Substitutions in a minibinder against a DUF2442 domain-containing protein

The target was a bacterial DUF2442 domain-containing protein.

Target sequence: MLLDVIHVEACNDFSLRLQFENGEWRRFDMTPWLSLKPWSRIQSLGEFRRARVDYGTVVWPGEIDIAPETLYDQSEPLIELSQSDGSARTYHNTGTHKVKNP

Starting binder: MKTPRELTIAEIKSTIRQAQSFLENIDKFNIEEAKKSYKRMLKSGRSTFAMAEDALEKNPDDKEIRELAEKLLKLVLEGIKEYKKKVEEYLNQ

Backbone model:
């Protein structure tokens, strides 16, 4: 199963908030990868925050990317309770899209 | 916690699945879908080969990473061949 990434937000804690084409929002912790080449080149926050979506995954300047299967398989559902503190957006996964088993 | 080696192996395996999916589905793609999927395979392959090369430079005797990288290379080369065939068929119809 291949799911494209369609939206990314790089966070100050070196996590990625991701939306996949099936509507799911997920959080991926990039920290374990940042000590490995090629991702050691984006271990500063300024470089990490240059993440963008291209060709269905997350890409950084310097032709650094990561497989979208990794992003999906090793992320967790993003169930943000930000509405309780009033400061952040609410992420909801739809119940109608086809989701292969996580 | 995954080790650097385990993360490398997982990334190569993920890219292998991407290349396999391209090969399994290319006959069903229209030309625009084929082009998008081909670009993704080539770009992801490039990043993953760089990762594998770095890992093998650090440990040249890692047979598992070498075998996975060789498998990925064979799949990418087959994907290039199948994409060229798809484009030729499109242009000749």
């Amino acid at each position: 199963m291949l799911l494209d990434v369609i939206h990314v937000e790089a966070c100050n804690d070196f996590s990625l908030r991701l939306q996949f084409e099936n509507g799911e929002w997920r959080r991926f912790d990039m920290t374990p990868w940042l000590s490995l080449k090629p991702w050691s080149r984006i271990q500063s926050l300024g470089e990490f925050r240059r993440a963008r979506v291209d060709y269905g995954t997350v890409v950084w300047p310097g032709e650094i990317d990561i497989a979208p299967e990794t992003l999906y398989d090793q992320s967790e559902p993003l169930i943000e309770l930000s509405q309780s503190d009033g400061s952040a957006r609410t992420y909801h996964n739809t119940g109608t899209h086809k989701v292969k088993n996580p | 916690m995954k080790t650097p080696r385990e993360l490398t192996i997982a990334e190569i395996k993920s890219t292998i699945r991407q290349a396999q999916s391209f090969l399994e589905n290319i006959d069903k793609f229209n030309i625009e879908e084929a082009k998008k999927s081909y670009k993704r395979m080539l770009k992801s392959g490039r990043s993953t080969f760089a990762m594998a090369e770095d890992a093998l430079e650090k440990n040249p005797d890692d047979k598992e990473i070498r075998e996975l990288a060789e498998k990925l290379l064979k799949l990418v080369l087959e994907g290039i061949k199948e994409y060229k065939k798809k484009v030729e068929e499109y242009l000749n119809q």

All structures and binding outcomes described here were computed, not measured.

Carrying L7A and K36L, the modelled complex appeared less stable than that of the starting binder, the initial reference. Binder L7, on helix 1, had rested against target P32, W33 and L36, while binder K36, on helix 2, had formed a salt bridge with target D4. The mutant could not be placed reliably, and losing either the hydrophobic bulk or the charge may have been responsible.

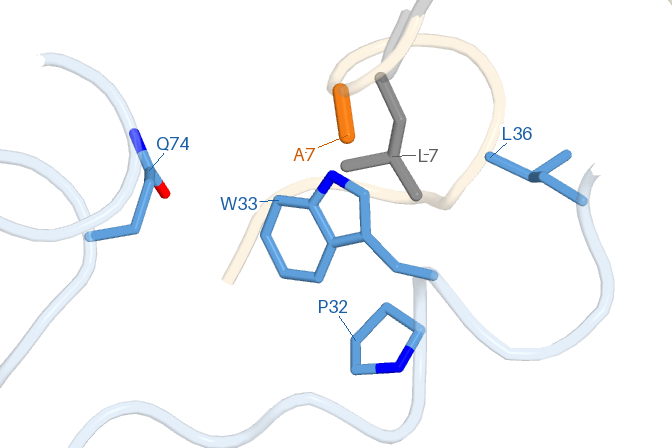
L7A near target P32, W33 and L36, with the old side chain gray, the new one orange and target residues blue. Only one of the repeated predictions is pictured each time, with dashes for its possible hydrogen bonds; the text follows the consensus of the predictions, so the two can differ.

R40G was predicted to leave the binder holding the target far more tightly. On helix 2, R40 had paired with target D4 and lain against Y55, which glycine only grazed. Binder R17 also switched its salt bridge from target D73 to E69. The lost contacts did not explain the gain, though removing a long side chain may have let the helix settle better. This mutant became the reference.

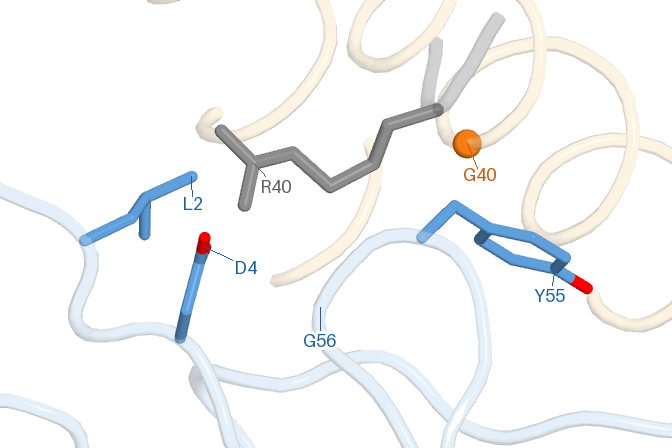
R40G beside target D4 and Y55.

For the S14R variant, the computed strength of binding shrank sharply. S14, on helix 1, had hydrogen-bonded to target T70. No dependable arrangement emerged with arginine, which may have been too long for the site.

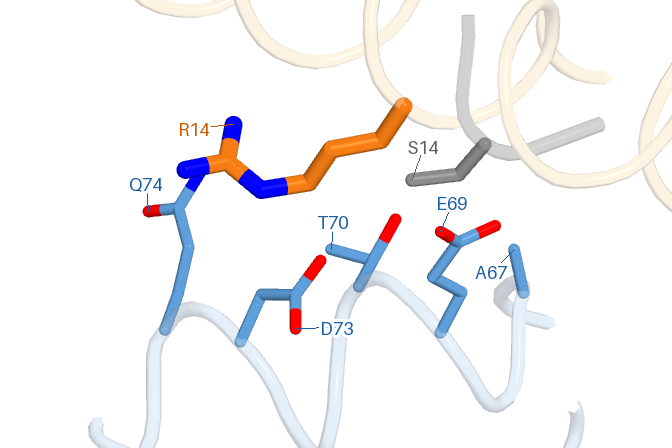
S14R near target E69, T70 and D73.

Introduced together, K2H and M51E gave a predicted affinity that was severely compromised. Binder loop residue 2 lost its contact with target Q74, while E51, on helix 2, lay against target W39 as methionine had. Shielding a carboxylate from water beside an aromatic ring was a plausible cost, although neither substitution was tested alone.

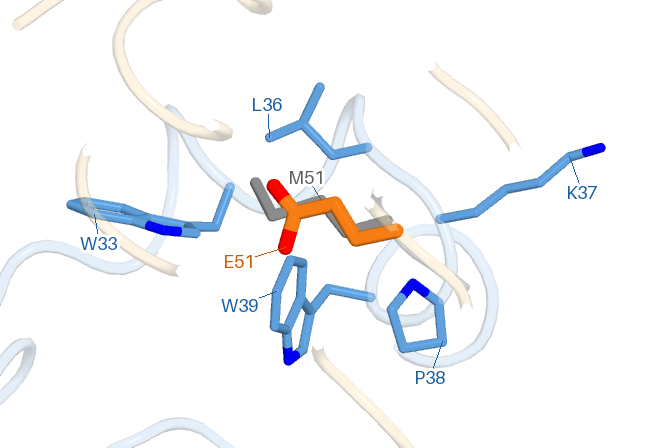
M51E beside target L36 and W39.

With K39R and S47F, the modelled binder appeared to bind far less tightly. On helix 2, K39 had paired with target D54 and touched Y55, and binder S47 had hydrogen-bonded to the backbone and side chain of target D65. The mutant's placement was uncertain. Phenylalanine lacks serine's hydroxyl and may have crowded the site, but K39R could also have contributed.

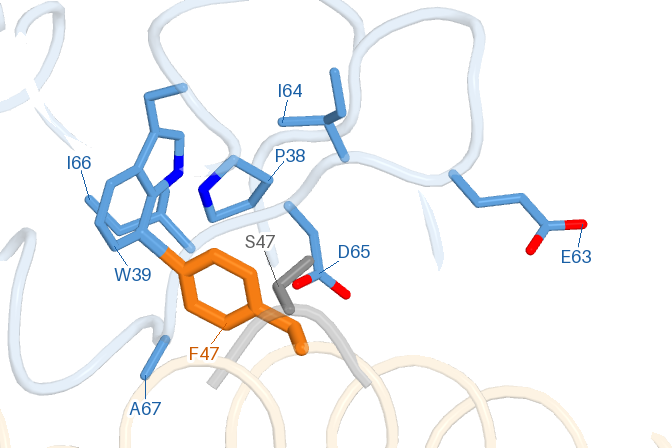
S47F among target P38, W39 and D65.

Carrying S14W, the predicted complex appeared far less stable than the reference. The hydrogen bond to target T70 vanished, and the binder shifted, with W14 meeting target Y55, T57, A67 and P68. Binder L7 left target P32 and L36, and binder E11 left target W39 and approached the like-charged D65. The large ring apparently fitted only by displacing the surrounding interface.

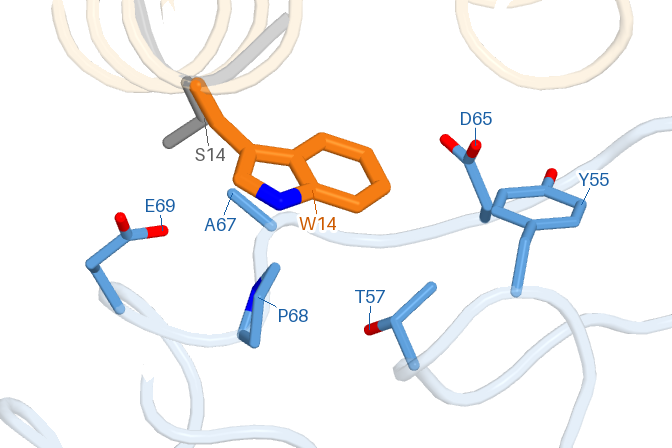
S14W near target Y55, T57, A67 and P68, with the old binder overlaid on the new pose.

S47T with M51A was expected to leave the binder attached far more tightly. T47 kept the hydrogen bonds to target D65, added one to the E63 backbone, and nestled against P38, W39 and D65. Binder A51 still touched target W39, and binder E11 gained contact with target I66 and A67, although binder D54 lost its salt bridge to target K37. Threonine adds a methyl group while keeping a hydroxyl, which may have suited this partly nonpolar site, but its effect was not separated from alanine's. Both substitutions entered the reference.

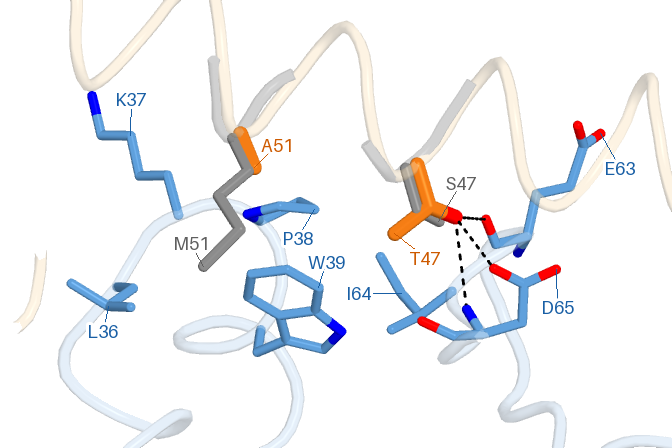
S47T and M51A beside target P38, W39, E63 and D65.

For the variant with S14N and T15M, predicted binding strength fell. N14 retained serine's contacts with target E69 and T70, while M15 found no lasting partner where threonine had brushed target A67. Binder E11 lost its packing against target I66 and A67, and binder T47 its bond to the target D65 backbone, suggesting that one or both larger side chains disturbed the fit.

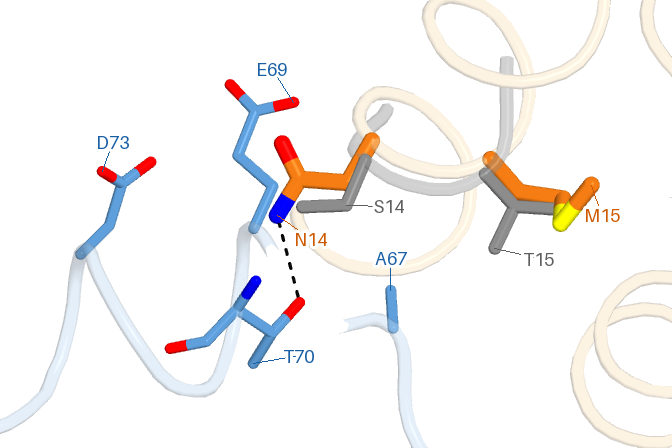
S14N and T15M near target A67, E69 and T70.

Introduced into the binder, Q18V and T47A compromised the computed affinity. Position 18, on helix 1, made only glancing contact before and after. A47 lost threonine's hydrogen bonds to target E63 and D65 and most of its packing, making it the likelier cause, though this was not isolated.

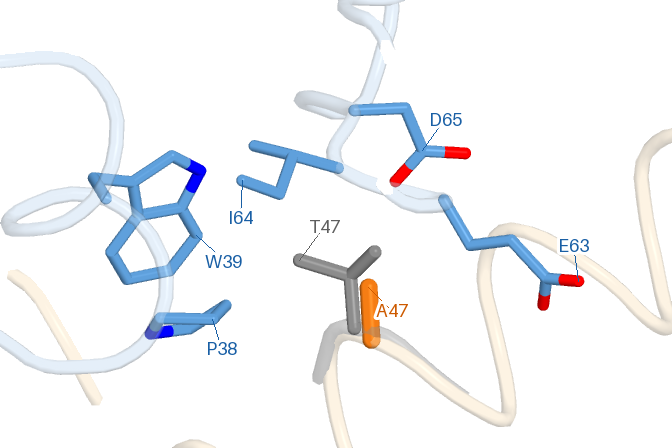
T47A beside target P38, E63 and D65.

With R17Y, the modelled binder appeared to bind about as tightly as the reference, which was retained. Tyrosine gave up the salt bridge from helix 1 to target E69 but touched target M1, L2 and E69 and hydrogen-bonded to the M1 backbone. Either the exchange was even or these contacts mattered little.

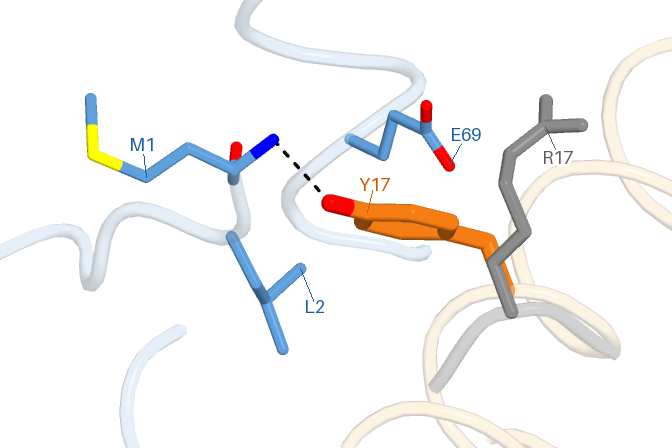
R17Y near target M1, L2 and E69.

Carrying S44R, the computed complex appeared about as stable as the reference, and the substitution was not kept. This helix 2 position retained its backbone hydrogen bond to target D65. Arginine replaced serine's side-chain bond with a salt bridge to D65 and reached target I66 and A67. Those gains may have been offset, as binder E11 lost its packing on the same pair and binder S14 its bond to target T70.

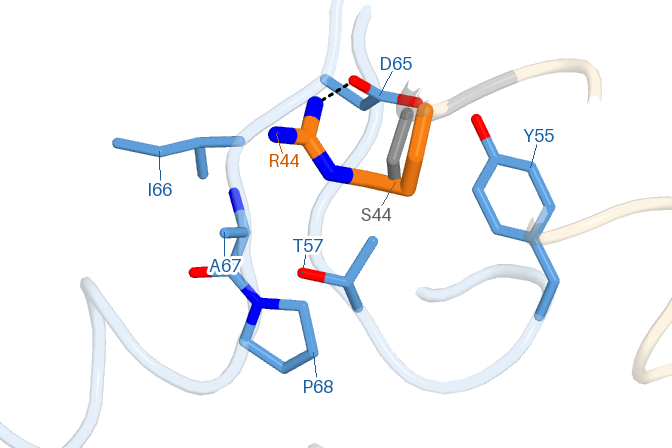
S44R beside target D65, I66 and A67.

E11Q was predicted to leave the binder holding the target less tightly. On helix 1, glutamine preserved the hydrogen bonds to target T70 and the A67 backbone, and exchanged contact with I66 for W33. Binder T47 lost its bond to the target E63 backbone. A carboxylate may have accepted hydrogen bonds more strongly here, but the contacts did not clearly explain the decline.

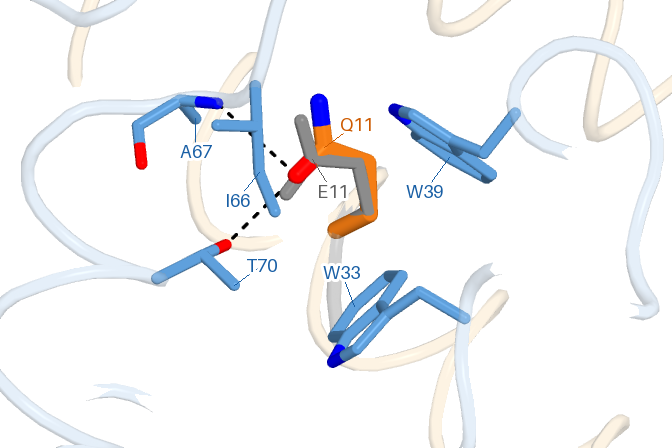
E11Q among target W33, W39, A67 and T70.

For the E11I variant, the expected strength of binding also shrank. Isoleucine lay against target W33, W39 and I66 but could not hydrogen-bond to A67 or T70, and binder T47 lost its bonds to the target backbone. Hydrophobic contact seemed a poor replacement for glutamate, despite the aromatic surroundings.

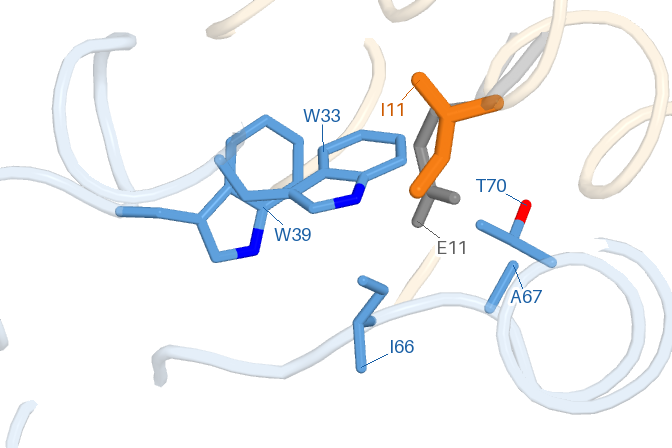
E11I among target W33, W39 and I66.

Introduced alone, Q18F gave a predicted affinity that was roughly conserved, leaving the reference unchanged. Glutamine had skimmed target L2, A67 and P68, whereas phenylalanine sat against L2 and P68. This added nonpolar contact apparently contributed little.

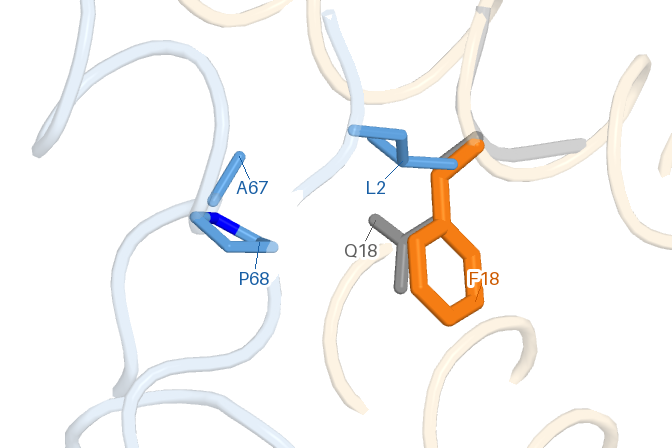
Q18F near target L2, A67 and P68.

With R17D, the modelled binder appeared to bind about as tightly as before, and the reference stood. Aspartate replaced the salt bridge to target E69 with a close pairing of like charges. Together with R17Y, this suggested that the bridge was dispensable, perhaps because water screened the charges.

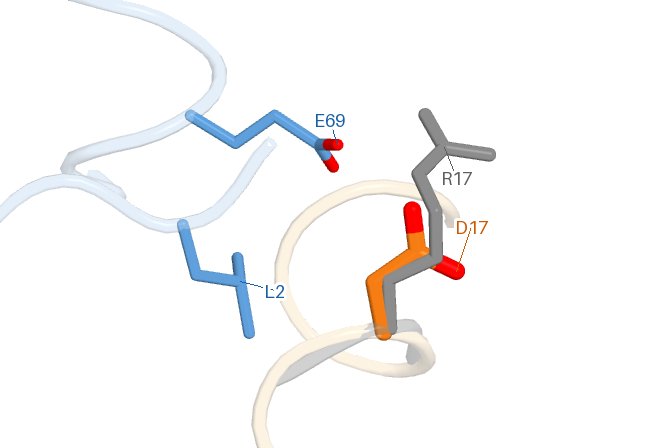
R17D near target L2 and E69.

Carrying S44G, the predicted complex appeared more stable than the reference. Glycine lost serine's side-chain hydrogen bond to target D65 but kept the one made by the binder backbone. That bond, common to serine, arginine and glycine, may have been the useful contact, although it did not explain glycine's advantage. This mutant became the reference.

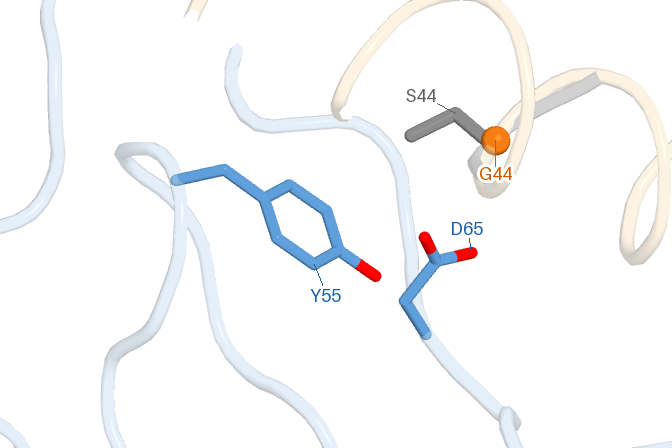
S44G beside target Y55 and D65.

K2T was expected to leave the binder attached about as tightly, and it was not adopted. Lysine had touched target Q74, whereas threonine made no persistent contact, implying that this loop position added little.

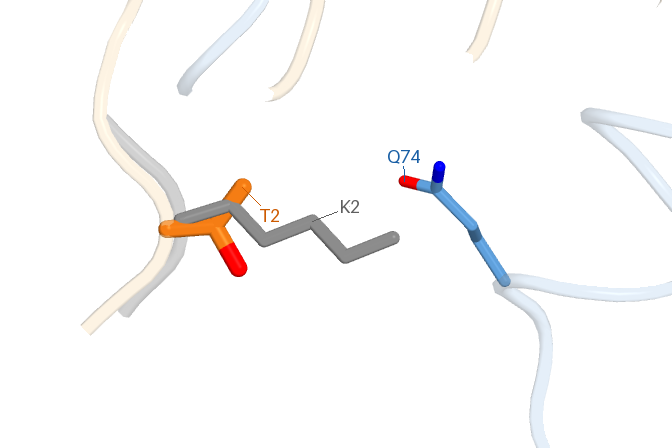
K2T near target Q74.

For the variant with K2L and L7F, computed binding strength persisted, and the reference was kept. Binder L2 touched target W33 as well as Q74. Binder F7 kept contact with target W33 but traded P32 and L36 for F28, W39 and T70, while binder E11 left W33 and neared the like-charged target D65. The hydrophobic patch seemed to accommodate the pair without net benefit.

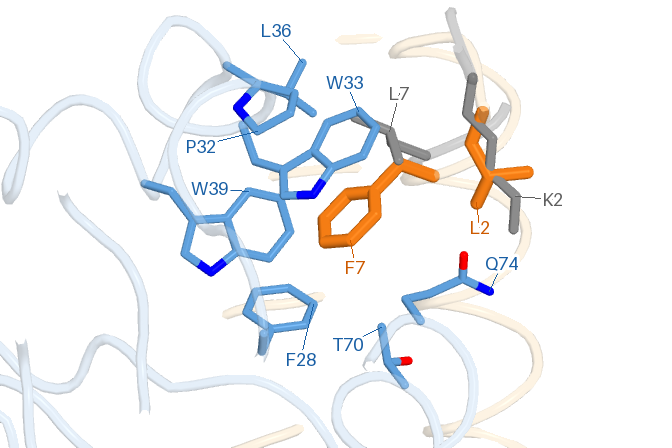
L7F and K2L near target F28, W33, W39 and Q74.

The best design overall carried R40G, S44G, S47T and M51A, and was predicted to bind far better than the starting binder.

Final sequence: MKTPRELTIAEIKSTIRQAQSFLENIDKFNIEEAKKSYKGMLKGGRTTFAAAEDALEKNPDDKEIRELAEKLLKLVLEGIKEYKKKVEEYLNQ

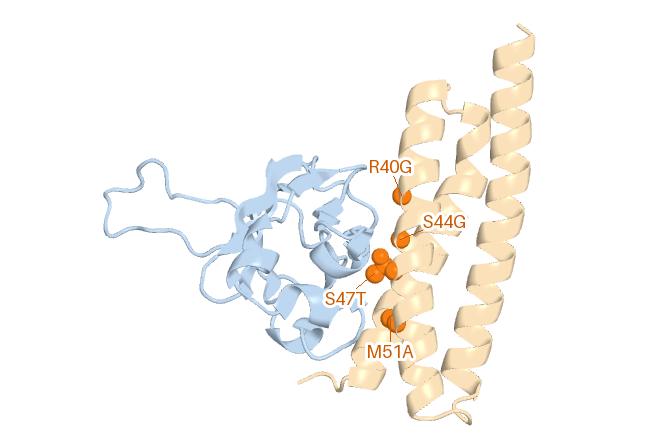
The final complex, with the target pale blue, the binder pale orange and side chains that differ from the start shown as orange spheres.

The predictions favored an interface built around target W39 and the stretch from E63 to T70. On binder helix 1, they preferred glutamate at 11, bonding to target A67 and T70, and a small serine at 14, with a sizeable hydrophobic residue probably useful at 7. On helix 2, they favored glycine at 40 and 44, facing target Y55 and D65, and threonine at 47 together with alanine at 51, against target W39. Binder K36, K39 and R46 paired with target D4, D54 and E63, respectively, but their individual worth was untested. Binder positions 2, 17 and 18 appeared tolerant. The predictions argued against bulk at 14 and against replacing E11, and, from paired substitutions only, against phenylalanine or alanine at 47 and a negative charge at 51.